# Side-chain swaps in a minibinder against plant SUMO

The starting design is a 93-residue minibinder that lays one strand along the edge of its target's β-sheet and rests a helix on the sheet's face. The target is small ubiquitin-related modifier (SUMO) from flowering plants (Mesangiospermae).

Target sequence: MSGVTSQPPAEEDKKPGDQSGHINLKVKGQDGNEVFFRIKRSTQLKKLMNAYCDRQSVEINSIAFLFDGRRLRGEQTPDELEMEDGDEIDAMLHQTGGSAA

Starting design: SYYFDPDLEVVVNMGAPLEEQIRGLLLFGEFMLREAAKPGVSPDDIEFGIRFMEMLFDHMARKHPGDPRLIAAKRDYDAILARLRAKLAEARQ

Modelled complex:
């Protein structure tokens, strides 16, 4: 009954997400726009990255996501990075100014 | 987007029109009330939801001081928070 997404295998532990709960994260773009997410601490950040890029109409490969100055990878989770409620992720475009216009 | 994932939700995009921001906040609050009514709900989830709603509403109010749409929304917002706080107290028992 899962969605139609090609998520990673989700058969590791049945309950770890229940105990860790959810946290709220802010993604701040270089244009100053802020998008607020609620994410389960055990969820891979790729889901957040994809959701952000979809809303900004940019490709995921064109964005570097930074937490405390460190580049994030999609397979990482808030738990692994010890993120806390209210933490901020910076989204930075690799391509300066986008297309020549 | 093509997926609705209980593990990830975009709650508010501050680049959207204020009415959409308010709708997102209130829909999130109603979602939290439904989750808080379930047996075994995590008190931490309720508490983080309450704090998140407070931070979002404050953010909107600072950007749109005195806006009648925010004033109108405050009644529903306050009612949702009061109910969530009651649920938090129950979950901690």
């Amino acid at each position: 009954m899962s969605g139609v997404t090609s998520q990673p295998p989700a058969e590791e532990d049945k309950k770890p997400g229940d105990q860790s709960g959810h946290i709220n994260l802010k993604v701040k773009g270089q244009d100053g726009n802020e998008v607020f997410f609620r994410i389960k601490r055990s969820t891979q950040l790729k889901k957040l990255m994809n959701a952000y890029c979809d809303r900004q109409s940019v490709e995921i490969n064109s964005i570097a996501f930074l937490f405390d100055g460190r580049r994030l990878r999609g397979e990482q989770t808030p738990d692994e990075l010890e993120m806390e409620d209210g933490d901020e992720i910076d989204a930075m475009l690799h391509q300066t100014g986008g297309s020549a216009a | 987007s093509y997926y609705f994932d209980p593990d990830l939700e975009v709650v508010v995009n501050m680049g959207a029109p204020l009415e959409e921001q308010i709708r997102g906040l209130l829909l999130f609050g109603e979602f939290m009330l439904r989750e808080a009514a379930k047996p075994g709900v995590s008190p931490d989830d309720i508490e983080f939801g309450i704090r998140f709603m407070e931070m979002l509403f404050d953010h909107m109010a600072r950007k749109h001081p005195g806006d009648p749409r925010l004033i109108a929304a405050k009644r529903d917002y306050d009612a949702i928070l009061a109910r969530l706080r009651a649920k938090l107290a129950e979950a901690r028992q």

Binder residues 7 to 15, spanning the second strand and adjoining loop positions, form hydrogen bonds along the target from Lys40 to Asn33. The binder's second helix sets Phe48 against target Ile23 and Asp85, and Phe52 and Leu56 against target Phe36. All structures and effects reported here are computed, not measured.

## 1. E9W, V12Y and F28D

The E9W, V12Y, F28D mutant is predicted to bind worse than the starting design. Originally, binder Glu9 and Val12 pair with the backbone of target Arg38 and Phe36, while binder Phe28, in the first helix, leans on that arginine. The mutant has no reliable modelled placement, and the loss cannot be assigned to any one swap.

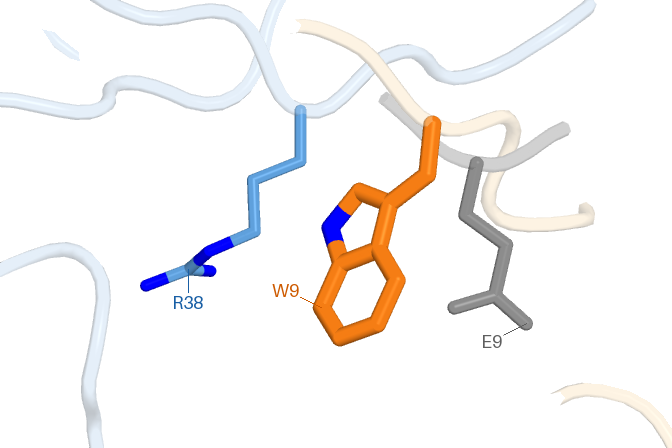
E9W beside target Arg38, with the old side chain in gray, the new one in orange and the target's residues in blue. In every panel, a dashed line is a polar contact in that particular model; the text follows the consensus of the predictions, so the two can differ.

## 2. F52R

With F52R, predicted binding goes down. Binder Phe52 lies against target Asn24 and Phe36, whereas the arginine mutant cannot be placed with confidence. A flexible, charged side chain is probably a poor substitute for a flat ring next to another aromatic.

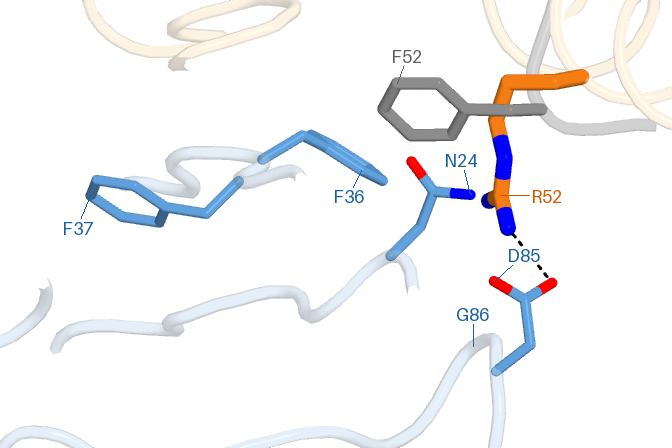
F52R with target Asn24, Phe36, Phe37 and Asp85.

## 3. L56Y

The L56Y swap compromises predicted affinity. Binder Leu56 makes a nonpolar contact with target Phe36 from the second helix. Tyrosine may be too bulky there, although the mutant's position is too uncertain to show a clash.

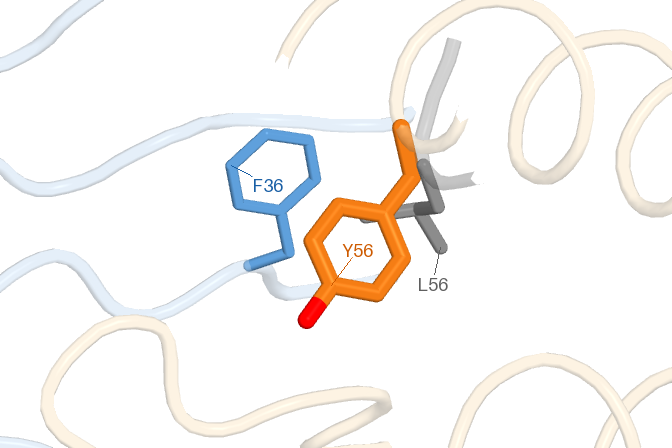
L56Y beside target Phe36.

## 4. G15L

The G15L mutant is expected to bind worse. Binder Gly15, in the loop after the pairing strand, hydrogen-bonds through its backbone to target Asn33. Leucine yields no dependable complex, so no new contacts are available to explain the decline.

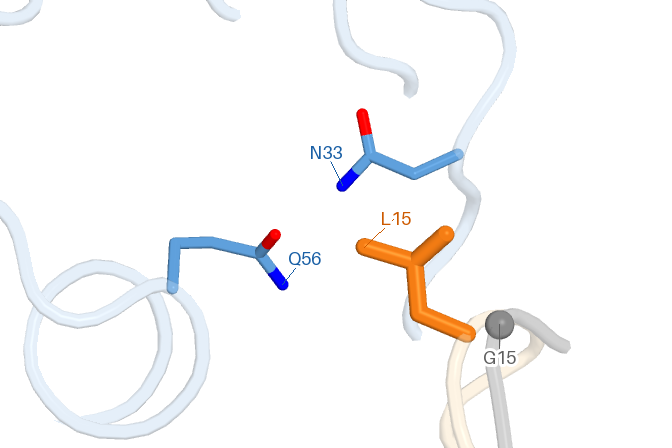
G15L with target Asn33 and Gln56.

## 5. G15H

With G15H, computed binding falls. Histidine offers target Asn33 a polar side chain where glycine offers only backbone, but this mutant's placement is also unresolved. The starting design remains the current lead.

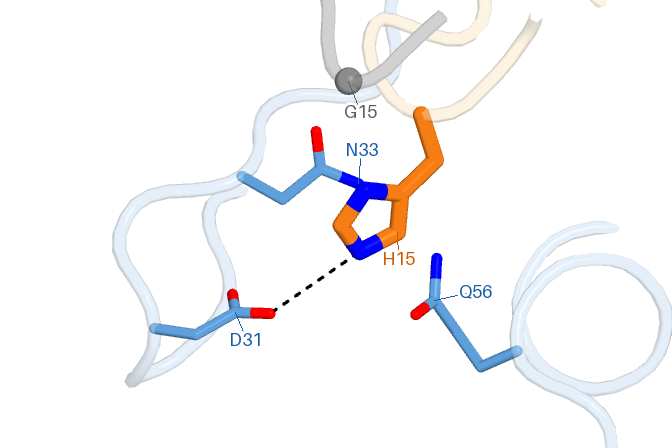
G15H with target Asp31, Asn33 and Gln56.

## 6. F48T

The F48T swap greatly boosts predicted affinity. Binder Thr48 gives up the ring's contacts with target Ile23 and Asp85, keeps a backbone hydrogen bond to target Asn24 and adds hydrogen bonds to target Arg38. A small polar residue appears to suit these polar neighbours.

The strand adjusts too. Binder Val10 pairs with the backbone of target Arg38, and binder Val11 meets target Phe37 and Arg55, while binder Leu8 leaves target Phe37 and Leu48. This mutant becomes the current lead.

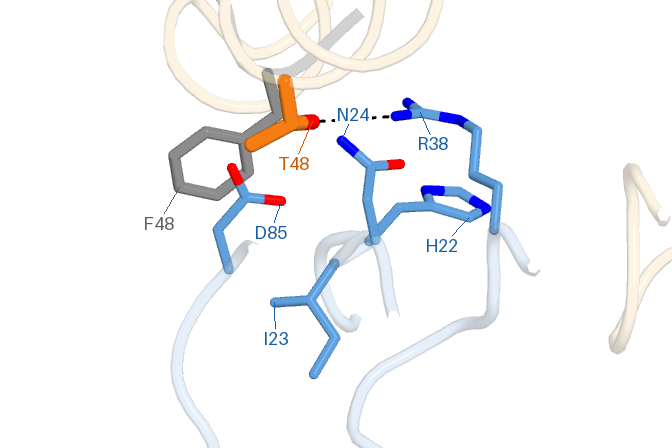
F48T with target His22, Ile23, Asn24, Arg38 and Asp85.

## 7. T48L

The T48L mutant is predicted to bind far worse than the current lead. Leucine loses threonine's hydrogen bonds to target Asn24 and Arg38 and only grazes target Asp85. The strand contacts also partly revert to their starting pattern, suggesting that a large nonpolar residue here changes how the whole binder sits.

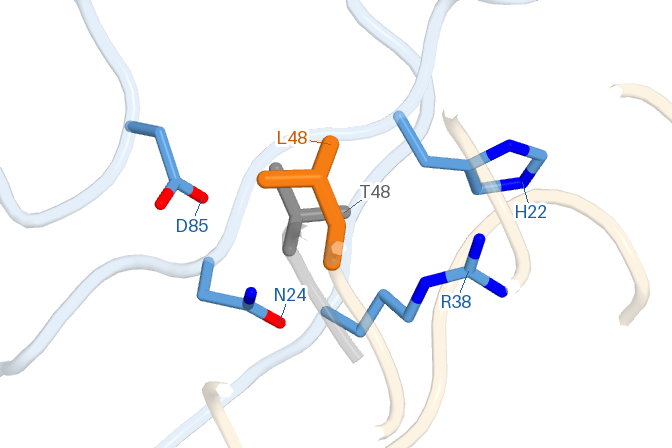
T48L with target His22, Asn24, Arg38 and Asp85.

## 8. L56F

With L56F, modelled binding drops sharply. Unlike leucine, which touches target Phe36, the new ring finds no lasting partner, and binder Asn13 and Gly15 lose their hydrogen bonds to target Asn33. Together with the tyrosine result, this suggests that an aromatic ring fits poorly here, with or without a hydroxyl.

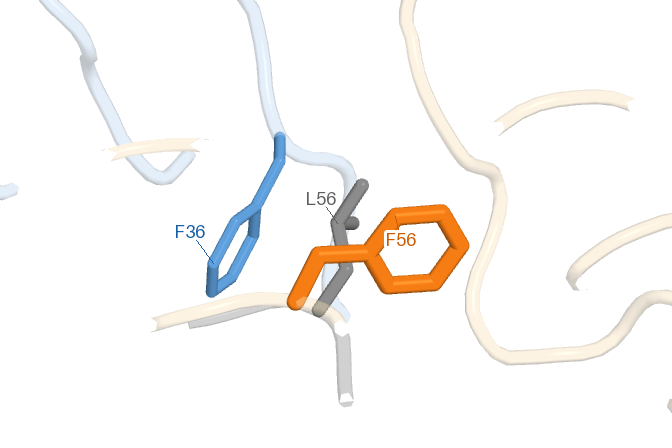
L56F beside target Phe36.

## 9. R51L

The R51L swap severely compromises predicted affinity. Binder Arg51 reaches from the second helix to form a salt bridge with target Asp85. The shorter, uncharged leucine merely brushes target Asn24 and Asp85. Losing the charge pair probably outweighs a hydrogen bond gained between binder His59 and target Glu34.

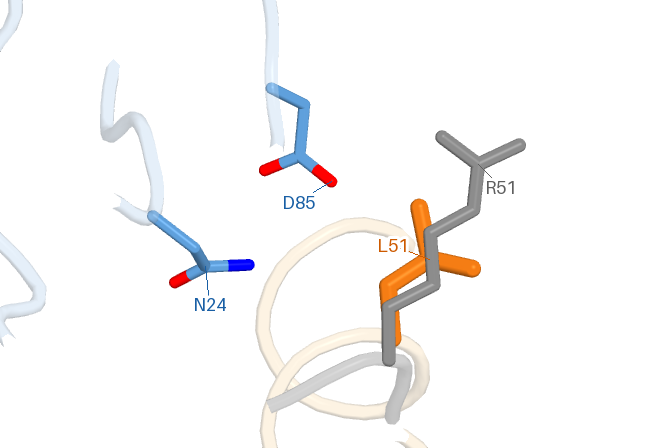
R51L with target Asn24 and Asp85.

## 10. T48V

The T48V mutant is expected to bind worse. Valine rests against target His22 and Ile23 and keeps the backbone hydrogen bond to target Asn24, but loses the bonds to target Arg38. Valine resembles threonine with a methyl in place of the hydroxyl, so the comparison points to a role for that hydroxyl. The penalty is milder than with leucine, suggesting that compactness also helps.

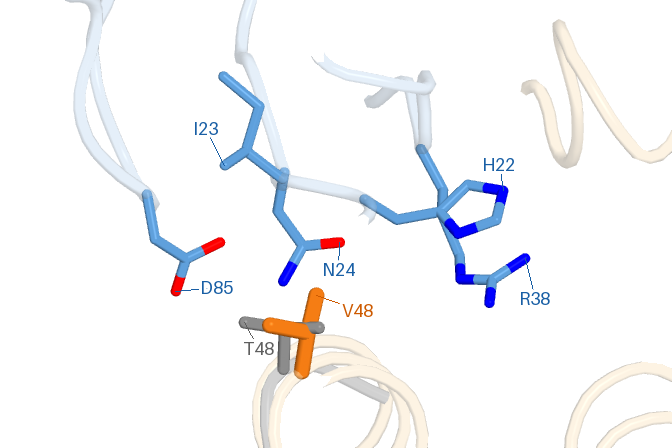
T48V with target His22, Ile23, Asn24 and Arg38.

## 11. M55I

With M55I, predicted binding falls steeply. Binder Met55, in the second helix, spans target Asn24, Lys26 and Phe36, of which isoleucine reaches only Phe36. Binder His59 also loses contact with that ring. Methionine's long, unbranched chain probably follows the sheet surface better.

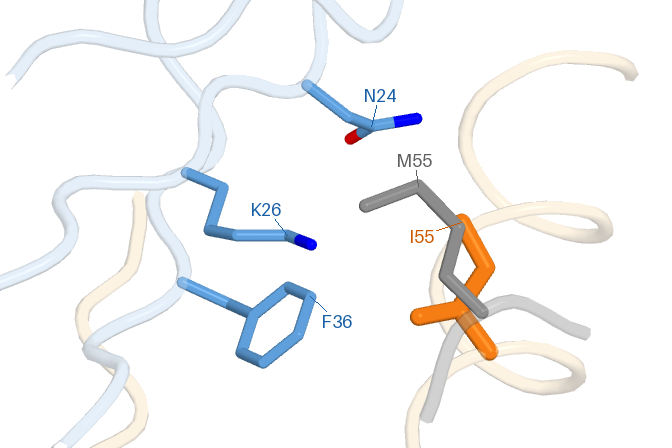
M55I with target Asn24, Lys26 and Phe36.

## 12. D7E, M32Y and R51H

Together, D7E, M32Y and R51H greatly weaken predicted affinity. Binder Glu7, in a loop, still touches target Thr43 but lacks aspartate's backbone pairing with target Lys40 and salt bridge with target Lys47. In the binder's first helix, Tyr32 settles against target Arg38, which methionine only skims, while binder Phe28 loses that contact. Binder His51 reduces the salt bridge with target Asp85 to a hydrogen bond. The lost charge pairs are a plausible cause, but no swap is isolated.

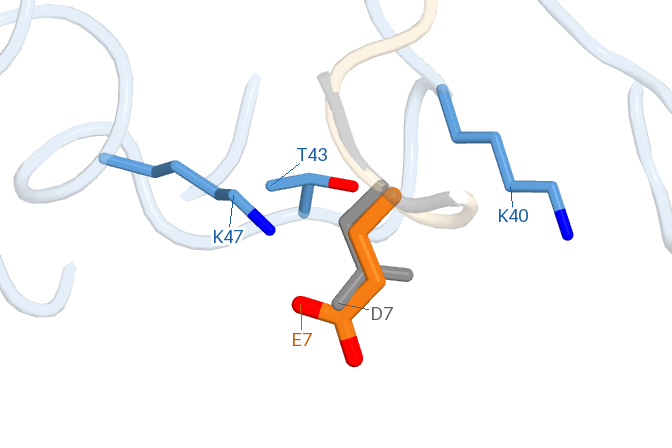
D7E with target Lys40, Thr43 and Lys47.

## 13. G15H

Made on the current lead, the G15H mutant is predicted to bind about the same. Histidine touches and hydrogen-bonds to target Asn33, while binder Asn13 loses its bond to that residue, perhaps an even trade. The same swap is unfavorable without F48T, so its effect appears to depend on the rest of the interface. Glycine is retained.

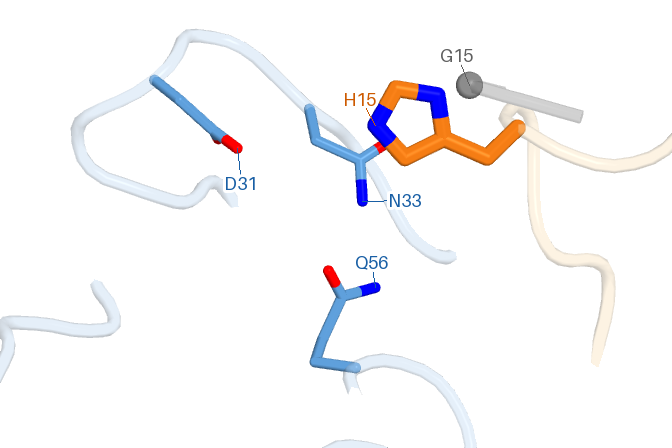
G15H with target Asp31, Asn33 and Gln56.

## 14. V10S

With V10S, predicted binding goes up. Serine preserves the strand's backbone pairing with target Arg38 and drops valine's packing against it. A small polar group may be easier to accommodate beside arginine, but no new contact explains the gain. This mutant, carrying F48T and V10S, becomes the current lead.

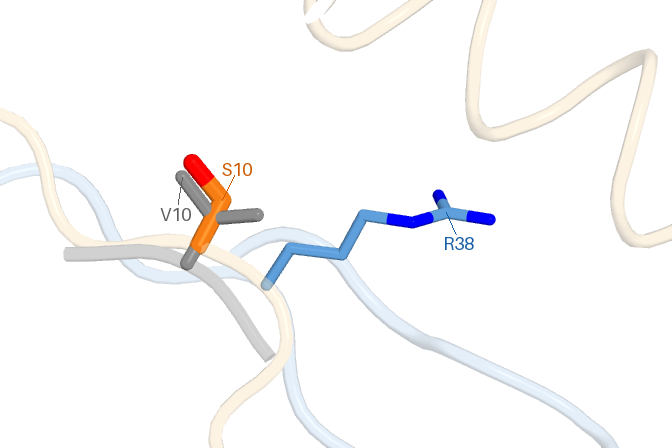
V10S beside target Arg38.

## 15. L8M, G49S and F52L

The L8M, G49S and F52L swaps sharply reduce computed affinity. Binder Met8 keeps leucine's contact with target Lys47 and adds target Phe37, Ile39, Leu48 and Ala51. Binder Ser49, like glycine, scarcely reaches target Arg38. Binder Leu52 retains target Asn24 but loses target Phe36, Phe37 and Arg38, and binder Ser10 loses its backbone pairing. The extra packing apparently cannot offset these losses, though the individual effects remain unknown.

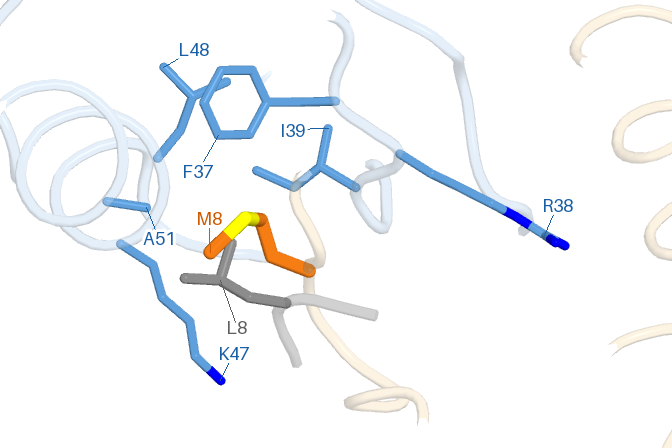
L8M with target Phe37, Ile39, Lys47, Leu48 and Ala51.

## 16. L8E, E9L and M14G

The L8E, E9L, M14G mutant is predicted to bind better. Binder Glu8 stays against target Lys47 and gains backbone pairing with target Lys40. Binder Leu9 exchanges glutamate's polar bonds to target His22 and Arg38 for packing against target Ile39 and Lys47. Binder Gly14 keeps its backbone bond with target Glu34 but loses methionine's packing against target Glu34 and Phe36.

The combination may help by placing a nonpolar side chain between the target's strand and helix, though no single swap can be credited. All three are carried into the current lead.

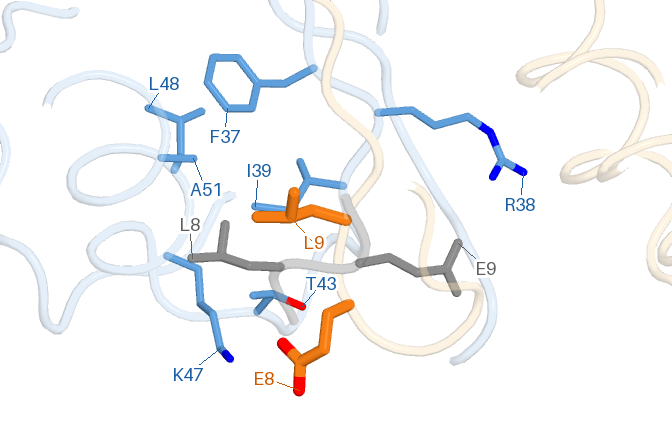
L8E and E9L with target Phe37, Arg38, Ile39 and Lys47.

## 17. N13V

With N13V, modelled binding stays roughly level. Valine trades the strand's hydrogen bond to target Asn33 for contacts with target Val35 and Arg55, and binder Gly15 also releases that asparagine. New packing seems to balance lost hydrogen bonding, and the swap is not kept.

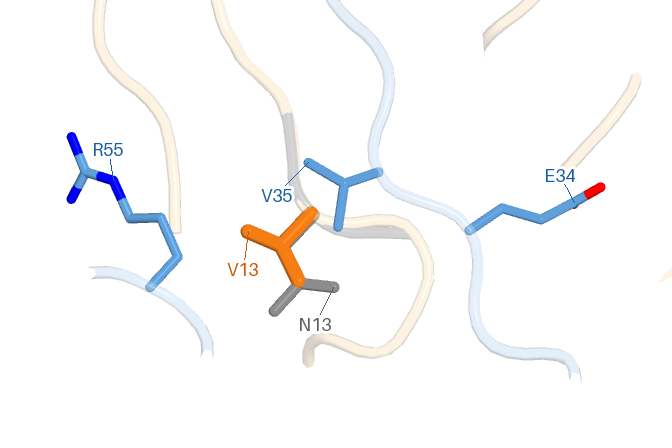
N13V with target Glu34, Val35 and Arg55, the old binder overlaid on the new pose.

## 18. A61V

The A61V swap leaves predicted affinity about the same. Neither residue at this position in the second helix makes sustained contact with the target. Elsewhere, binder Val11 regains target Arg55 and binder Arg62 forms a salt bridge with target Glu34, without evident benefit. The current lead stands.

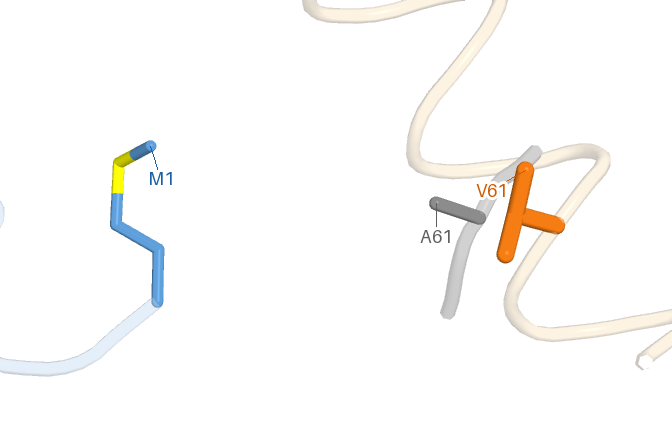
A61V with target Met1.

## 19. D44E

The D44E mutant is expected to bind about as well as the current lead. Binder Asp44, in the second helix, sits near the like charge of target Asp18, whereas the longer glutamate forms a salt bridge with target Arg41. Binder His59 loses its hydrogen bond to target Glu34, possibly cancelling the advantage. Aspartate is retained.

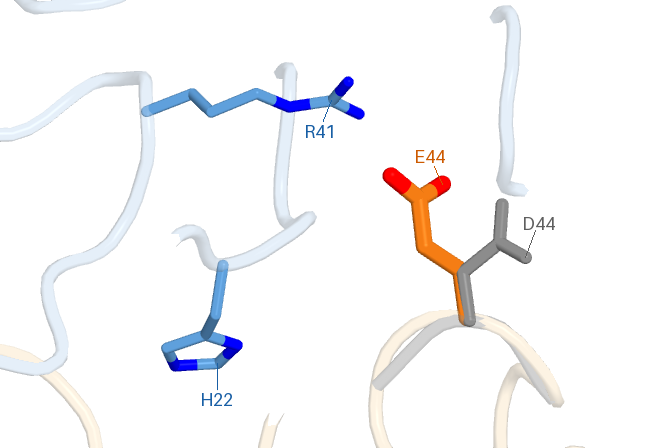
D44E with target His22 and Arg41, the old binder overlaid on the new pose.

## The final design and what the target favors

The best design is mutant 16, which carries L8E, E9L, V10S, M14G and F48T. Its interface is modelled with confidence, and it is predicted to bind far better than the starting design.

Final design: SYYFDPDELSVVNGGAPLEEQIRGLLLFGEFMLREAAKPGVSPDDIETGIRFMEMLFDHMARKHPGDPRLIAAKRDYDAILARLRAKLAEARQ

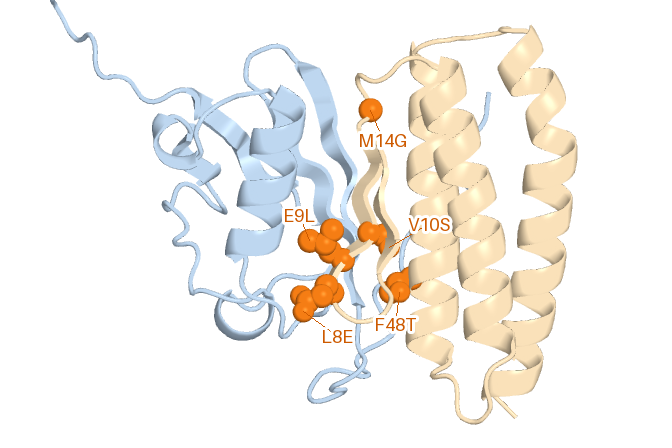
The final complex, with the target in pale blue, the binder in pale orange and side chains that differ from the start as orange spheres.

The predictions favor a binder that extends the target's sheet, with the backbones of binder positions 8, 10, 12 and 14 pairing with target Lys40, Arg38, Phe36 and Glu34. Between them, nonpolar binder residues Leu9 and Val11 cover target Ile39 and Phe37. Serine is preferred to valine at binder position 10, while position 13 accepts asparagine or valine.

On the binder's helix, they favor a compact hydrogen-bonding residue at 48 for target Arg38 and a long, positive one at 51 for target Asp85. Around target Phe36, they favor an aromatic ring at binder position 52, a flexible methionine at 55 and leucine at 56.

They argue against nonpolar residues at binder position 48, especially large ones, as well as arginine at 52, isoleucine at 55, aromatic rings at 56 and loss of the charge at 51. Extra packing or an added salt bridge need not improve predicted binding, particularly when established contacts are lost in exchange.